# Mutational analysis of a minibinder against a DUF5655 domain

The surface covered by the binder consisted of a set of largely hydrophobic strands and the loops bordering them. It belonged to a DUF5655 domain-containing protein from Eubacteriales, and the binder was a 73-residue minibinder.

Target sequence: MLDNMLDALKKTPELLTIYEKLKTTLQERYPATVIACQASQIAFVHDELPYLVVTLPHRKKAGQEPYLILSVFLSKRLDNSRFVQITEPYANVWLHHLFLHCVQDLDTDILQWIDLAYRENELTSIPKITHV

Starting binder sequence: GYYFKVIINRPIEHEGKRMIFRIPFESDSSEPTAFILVTVIDGDRSVSRSARVLLKNAAAKSRELKEEALKLI

This is the structural model for those sequences.
């Protein structure tokens, strides 16, 4: 039986340090956030919609330095070189993926993108699909 | 390349029916794929449809699976 994502983070102290800084920062800025710790990810949720997901790499080569993966949920594609991949798994749901290797990587740009994602959920109820 | 998984669990309401999308996908440097599971719930009935697709095609396939599930419920 696999433990949850937080248990996995505790096995890598440098990643846990990064996550705790991220968590503390977002909880202070966005008190309405609900944090859902799941088996393989931690979701930051506002108004029942995820705006940020934190994951770990599935595979790790020997000697590769550890990192966290942040996935920022936006309604549109935002082009920036910091994003290692941008995907649209469902219409108008754009995941912008980036890596954190250290606490210093969590900078003003990333926090501004997270802020946009959080605030988009204030403007969005459960998405309504018009009758087809 | 990069190898990670993100699961999207979003409720959507359509004509009084509740839809739940669960899209675990893995990102890879060559040909990343997604596994899409759509469950439509209408009272005590439910219909699920799933597919594995290239990630670049996930939005279109999600729409197709939604439409298939809505026809069957």
């Amino acid at each position: 039986m696999l433990d949850n994502m937080l248990d996995a983070l505790k096995k890598t102290p440098e990643l846990l340090t990064i996550y705790e800084k991220l968590k503390t920062t977002l909880q202070e800025r966005y008190p309405a956030t609900v944090i859902a710790c799941q088996a393989s990810q931690i979701a930051f949720v506002h108004d029942e919609l995820p705006y940020l997901v934190v994951t770990l790499p599935h595979r790790k080569k020997a000697g590769q330095e550890p990192y966290l993966i942040l996935s920022v949920f936006l309604s549109k594609r935002l082009d920036n070189s910091r994003f290692v991949q941008i995907t649209e798994p469902y219409a108008n749901v754009w995941l912008h993926h980036l890596f954190l290797h250290c606490v210093q990587d969590l900078d003003t740009d990333i926090l501004q993108w997270i802020d946009l994602a959080y605030r988009e959920n204030e403007l969005t109820s459960i998405p309504k699909i018009t009758h087809v | 390349g990069y190898y990670f998984k993100v699961i999207i669990n979003r409720p959507i309401e359509h004509e009084g029916k509740r839809m739940i999308f669960r899209i675990p996908f893995e990102s890879d440097s060559s040909e990343p794929t997604a596994f899409i599971l759509v469950t439509v719930i209408d009272g005590d009935r439910s219909v699920s449809r799933s597919a594995r697709v290239l990630l670049k095609n996930a939005a279109a396939k999600s729409r197709e699976l939604k439409e298939e599930a809505l026809k069957l419920i």

In the starting model, the binder's first strand lay across target residues Val53, Ile69, Phe73, Leu95 and His97, while its second strand and first helix met the target loop carrying Glu88, Pro89 and Tyr90. All structures and effects described here came from computation, not experiment. Each mutant was built from, and compared with, the best design so far, termed the baseline.

## The binder's strands and amino terminus

The first mutation, F4P, replaced a first-strand phenylalanine that rested against target Ile69 and His97. Where it was made, predicted affinity climbed, and the mutant became the baseline. Proline kept both contacts while its neighbours shifted: binder Tyr2 left target Val84 for Ile69 and a hydrogen bond to the His58 backbone, and binder Tyr3 left His58 for Gln85. Proline restricts the backbone, which may have driven this rearrangement.

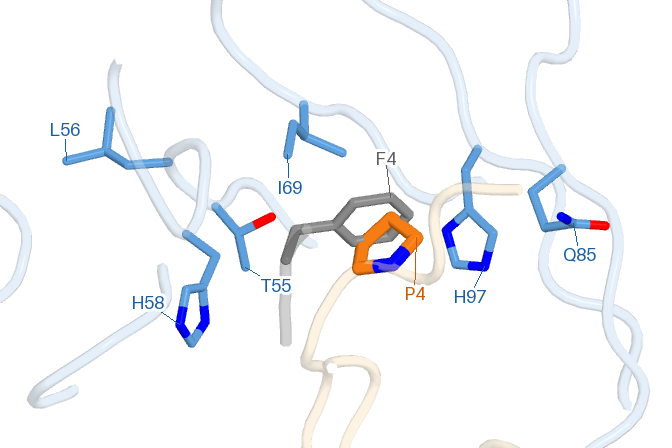
F4P near target Ile69 and His97, with the old side chain in gray, the new one in orange and target residues in blue. Dashes in these pictures mark polar contacts in a single prediction; a bond that most other predictions lack is treated as absent in the text.

E13I put isoleucine in place of a first-strand glutamate touching target Pro127. On this prediction, it would make binding much weaker, and it was discarded. The mutant could not be placed reliably on the target, an effect that the original contact did not explain.

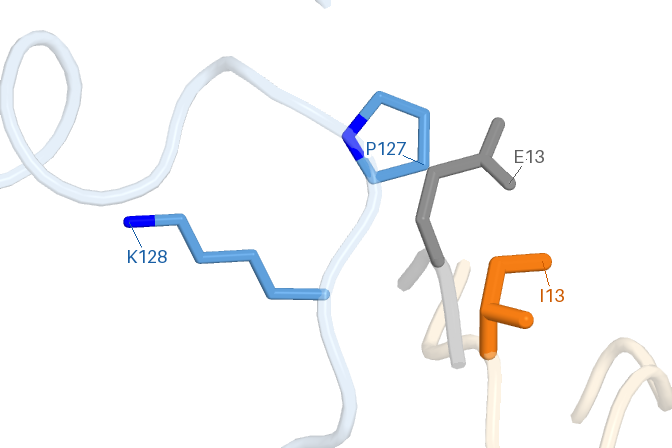
E13I beside target Pro127 and Lys128.

On the second strand, F25H altered a ring that lay against target Pro89 and Leu95. In modelled binding, the mutant was far inferior to the baseline, and no dependable complex emerged. In this background, a more polar ring may have been poorly accommodated beside those nonpolar residues.

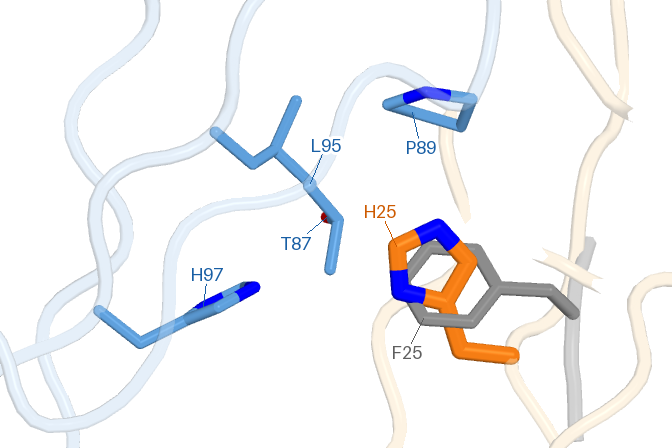
F25H among target Thr87, Pro89, Leu95 and His97.

Y2H changed the loop tyrosine that touched target Ile69 and Phe99 and hydrogen-bonded to the His58 backbone. Following this mutation, predicted binding was greatly reduced, and the binder's position became uncertain. The terminus, as arranged next to binder Pro4, may have depended on tyrosine's reach.

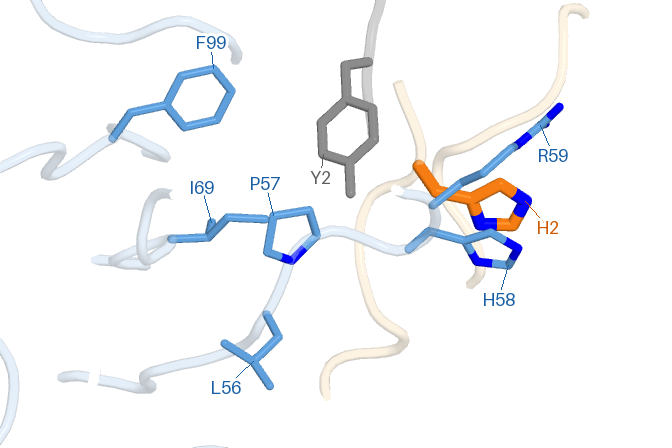
Y2H overlaid on the earlier design's pose, near target His58, Ile69 and Phe99.

Y3H made the same exchange at the adjacent strand position, which contacted target Gln85 and Thr87. The result was computed to be a much looser binder, without a well-defined placement. The smaller ring possibly covered that patch less well.

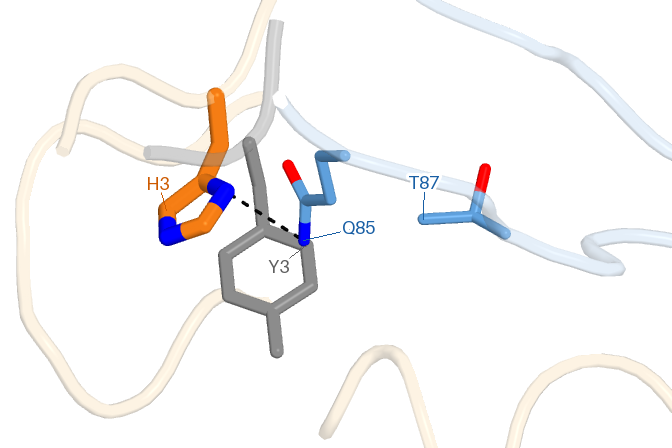
Y3H beside target Gln85 and Thr87.

## Around the target's Pro89 loop

A59R introduced arginine where a helix alanine sat against target Glu88, Tyr90 and Ala91. In the model it seemed strongly unfavorable to binding, and it gave no credible complex. Although Glu88 offered an opposite charge, the site was probably too cramped for arginine.

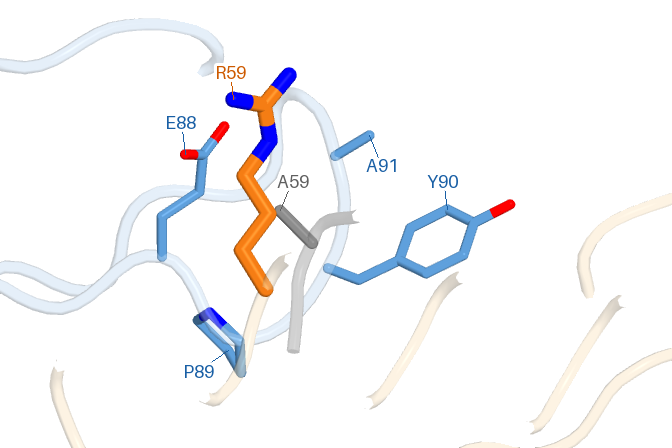
A59R against the target loop from Glu88 to Ala91.

I23E placed a charge at a second-strand isoleucine in contact with target Pro89. Predicted affinity fell steeply, and the binding geometry was left unresolved. A carboxylate would presumably be costly to bury against a proline ring.

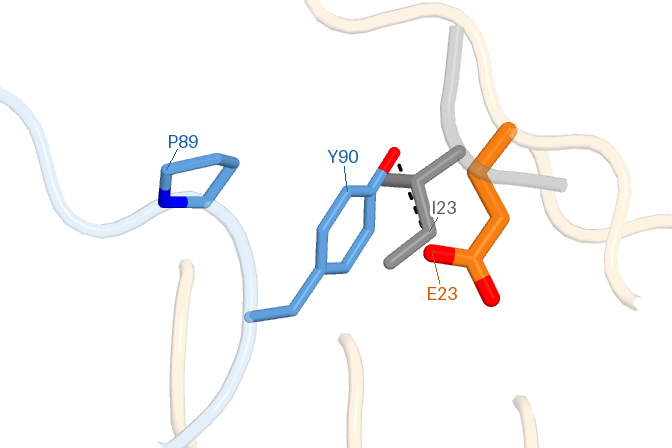
I23E near target Pro89 and Tyr90.

I23V shortened the same isoleucine, facing target Pro89, by one carbon. This too was predicted to make binding much weaker, again with no trustworthy structure. As valine is also hydrophobic, the two mutants together suggested that isoleucine's size and shape mattered.

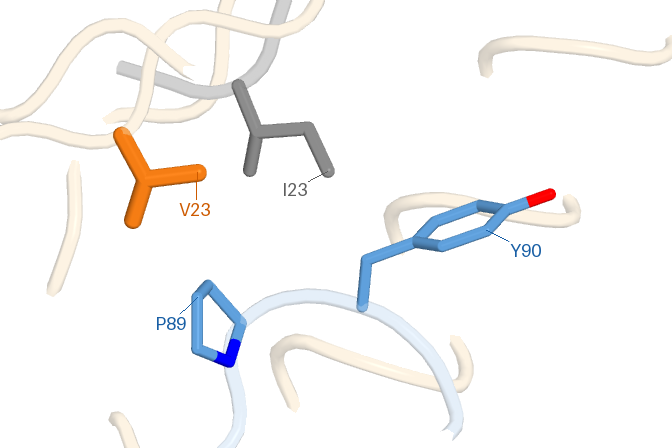
I23V near target Pro89 and Tyr90.

L55T exchanged a loop leucine, lying against target Thr87 and Pro89, for threonine. In predicted binding, the mutant was far superior to the baseline and replaced it. Threonine only grazed Thr87, but binder Val6 now reached target Phe73, binder Phe25 reached Thr87, and binder Ser27 hydrogen-bonded to target Gln85. Binder Tyr3, Ile8 and Arg10 lost their respective contacts with target Thr87, Leu95 and Val93. The smaller residue may have helped indirectly, by letting the second strand settle against the target.

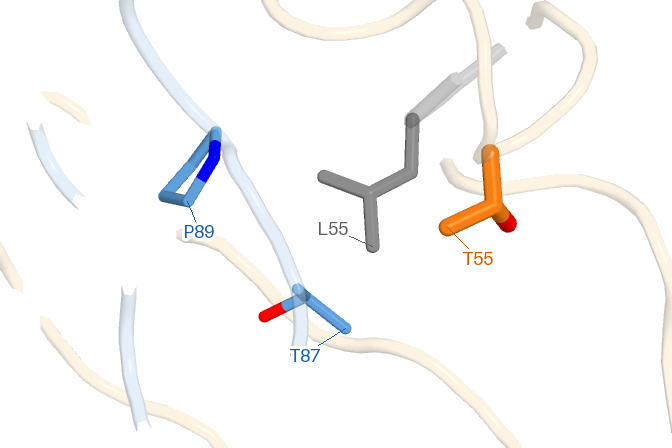
L55T beside target Thr87 and Pro89.

A59V enlarged the helix alanine, which now touched target Glu88 and Tyr90 and shared a backbone hydrogen bond with Glu88. Following the mutation, computed binding was reduced, so alanine stayed. Valine added a contact with target Ala91, and binder Pro11 met target Leu49. However, hydrogen bonds from binder Ser27, Ser62 and Lys66 to target Gln85, the Pro89 backbone and Tyr90, respectively, disappeared, as did the Glu88 bond. Extra bulk probably displaced the helix, consistent with the arginine result.

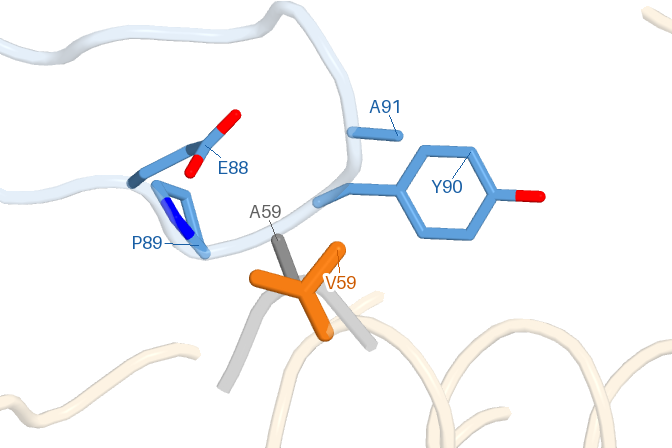
A59V against target Glu88, Pro89, Tyr90 and Ala91.

I8Q substituted glutamine for the first-strand isoleucine that met target Phe73 and Pro89. The mutant was expected to bind far more loosely than the baseline and had no reliable orientation. A polar amide likely found no hydrogen-bonding partner in this hydrophobic patch.

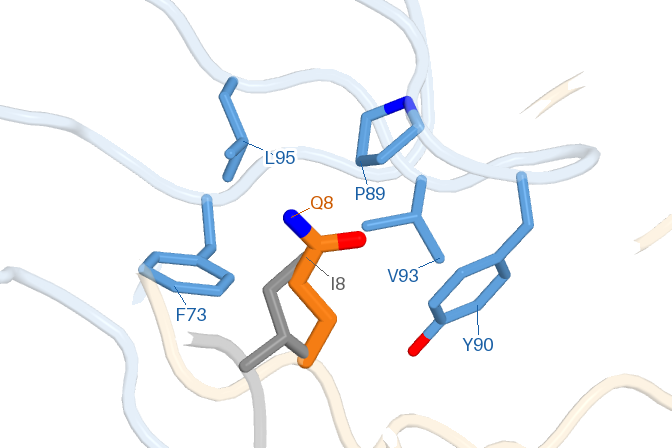
I8Q among target Phe73, Pro89 and Leu95.

R63V replaced a helix arginine that only brushed target Tyr90. The prediction was highly unfavorable to binding, and no clear complex resulted. So marginal a contact did not account for this, although valine's low helix propensity might have contributed.

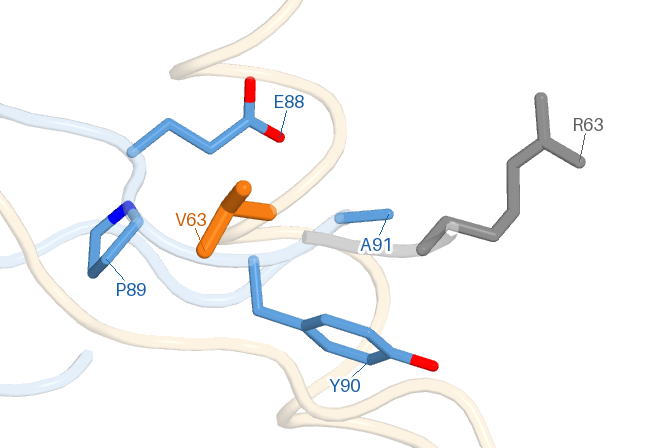
R63V overlaid on the earlier design's pose, near target Glu88 to Ala91.

F25H was then made in the baseline carrying Thr55, where binder Phe25 touched target Thr87 and Pro89. Here predicted affinity rose, and the mutation was carried forward. Histidine hydrogen-bonded to Thr87 and contacted Pro89 and Leu95, although the bonds from binder Ser27 to Gln85 and binder Ala59 to Glu88 were lost. Only L55T distinguished this mutant from the earlier F25H, so it had plausibly positioned the polar ring to find a partner.

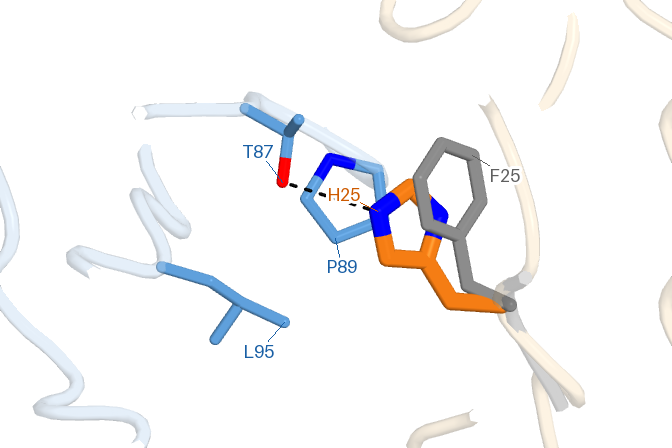
F25H beside target Thr87, Pro89 and Leu95.

K66M removed the amine from a helix lysine that both lay along target Tyr90 and hydrogen-bonded to it. On this prediction, binding would be much weaker, and lysine was retained. Methionine still touched Tyr90 and reached target Ile129, but the hydrogen bond was gone. Binder His25 also lost its Thr87 bond and Leu95 contact. Added nonpolar contact apparently could not replace the polar interactions.

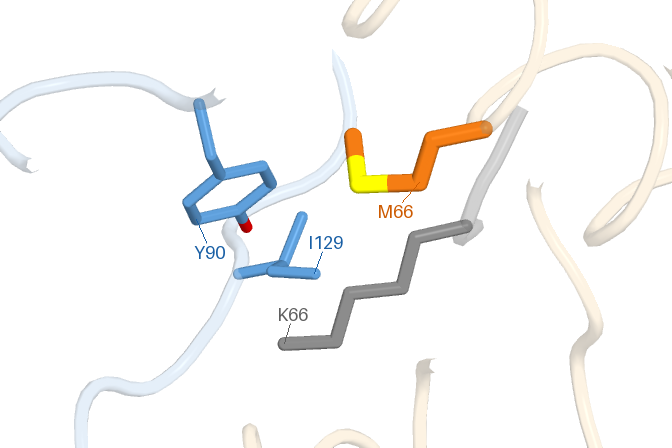
K66M near target Tyr90 and Ile129.

## The first strand and the rim of the interface

N9K lengthened and charged a first-strand residue that made only glancing contact with target Gln38 and Pro50. In computed binding, the mutant was far inferior to the baseline. Its placement was uncertain, and the sparse original contacts offered no explanation.

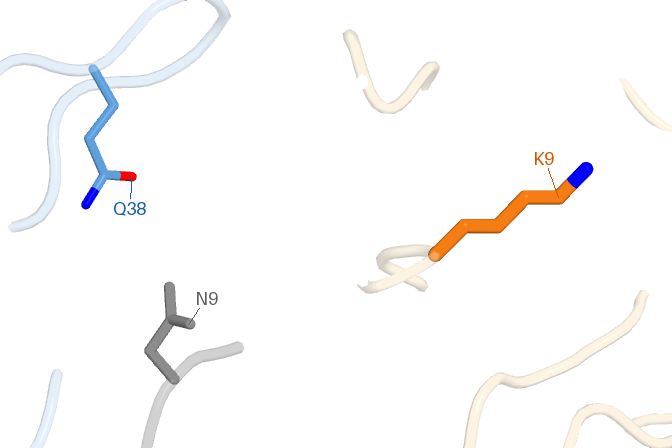
N9K overlaid on the earlier design's pose, near target Gln38.

P4F restored the starting residue where proline touched target Ile69 and His97. Following this reversion, predicted binding was enhanced, giving a new baseline. Phenylalanine kept those contacts and added target Val84, Gln85 and Phe99. Binder Tyr2, Tyr3 and Ile8 regained target Val84, His58 and Leu95, respectively, while binder His25 left Leu95. With Thr55 and His25 in the binder, the ring seemed able to cover a broader patch than it had at the start.

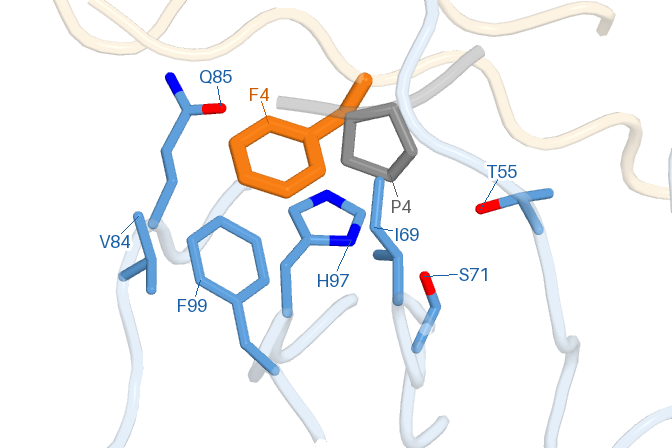
P4F among target Ile69, Val84, Gln85, His97 and Phe99.

Y2H was evaluated in this background, where the tyrosine rested on target Val84 and Phe99. The mutant was predicted to bind about as tightly as the baseline and was not adopted. Histidine preserved both contacts, and binder Pro11 gained one with target Ile126. Tyrosine no longer hydrogen-bonded to target His58, which may explain why it had become replaceable.

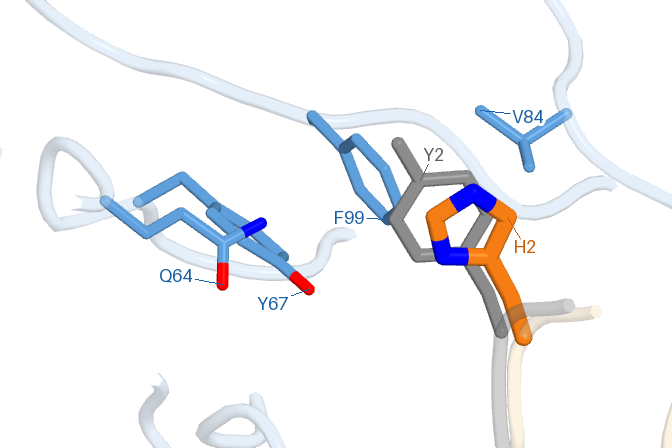
Y2H near target Val84 and Phe99.

R63D reversed the charge of the helix arginine at the edge of target Tyr90. It seemed inconsequential for modelled binding, and the baseline stood. Aspartate lay against Tyr90, and its tolerance suggested that the loss with valine had not been due simply to removing a positive charge.

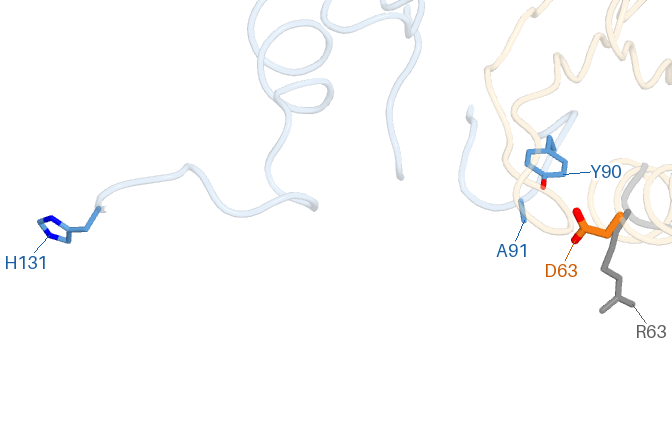
R63D near target Tyr90, Ala91 and His131.

## The interface as a whole

The best design differed from the start only by F25H and L55T. Its predicted binding was far stronger, and its modelled interface was well defined.

Final binder sequence: GYYFKVIINRPIEHEGKRMIFRIPHESDSSEPTAFILVTVIDGDRSVSRSARVLTKNAAAKSRELKEEALKLI

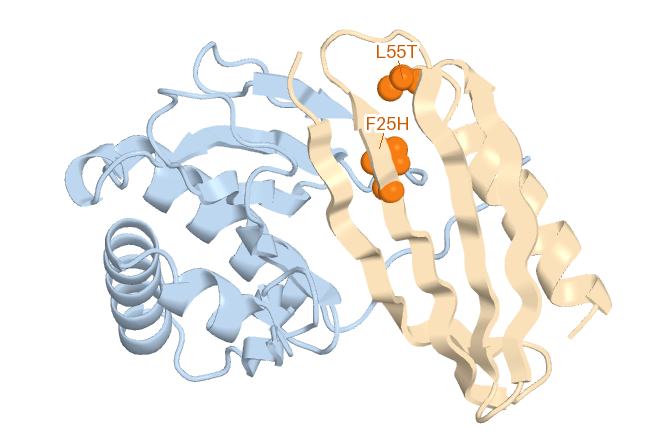
The final complex, with the target in pale blue, the binder in pale orange and the side chains changed by F25H and L55T as orange spheres.

The predictions favored a hydrophobic face on the binder's first strand: Phe4 over target Ile69, Val84, His97 and Phe99, and Val6 and Ile8 over target Phe73 and Leu95. Around target Thr87 to Tyr90, they favored closely fitted side chains, with isoleucine at binder position 23, the smaller threonine rather than leucine at 55, and alanine at 59. Binder His25, Ser62 and Lys66 supplied hydrogen bonds to this stretch, although histidine was favored only once Thr55 was present.

They disfavored a polar residue at position 8, a shorter or charged one at 23, added bulk at 59 and loss of the hydrogen-bond donor at 66, along with the less readily explained N9K, E13I and R63V. Histidine was also disfavored at position 3 in the one background tested. Preferences at positions 2, 4 and 25 changed with the surrounding sequence, so the predictions argued for reassessing a mutation whenever the interface around it has shifted.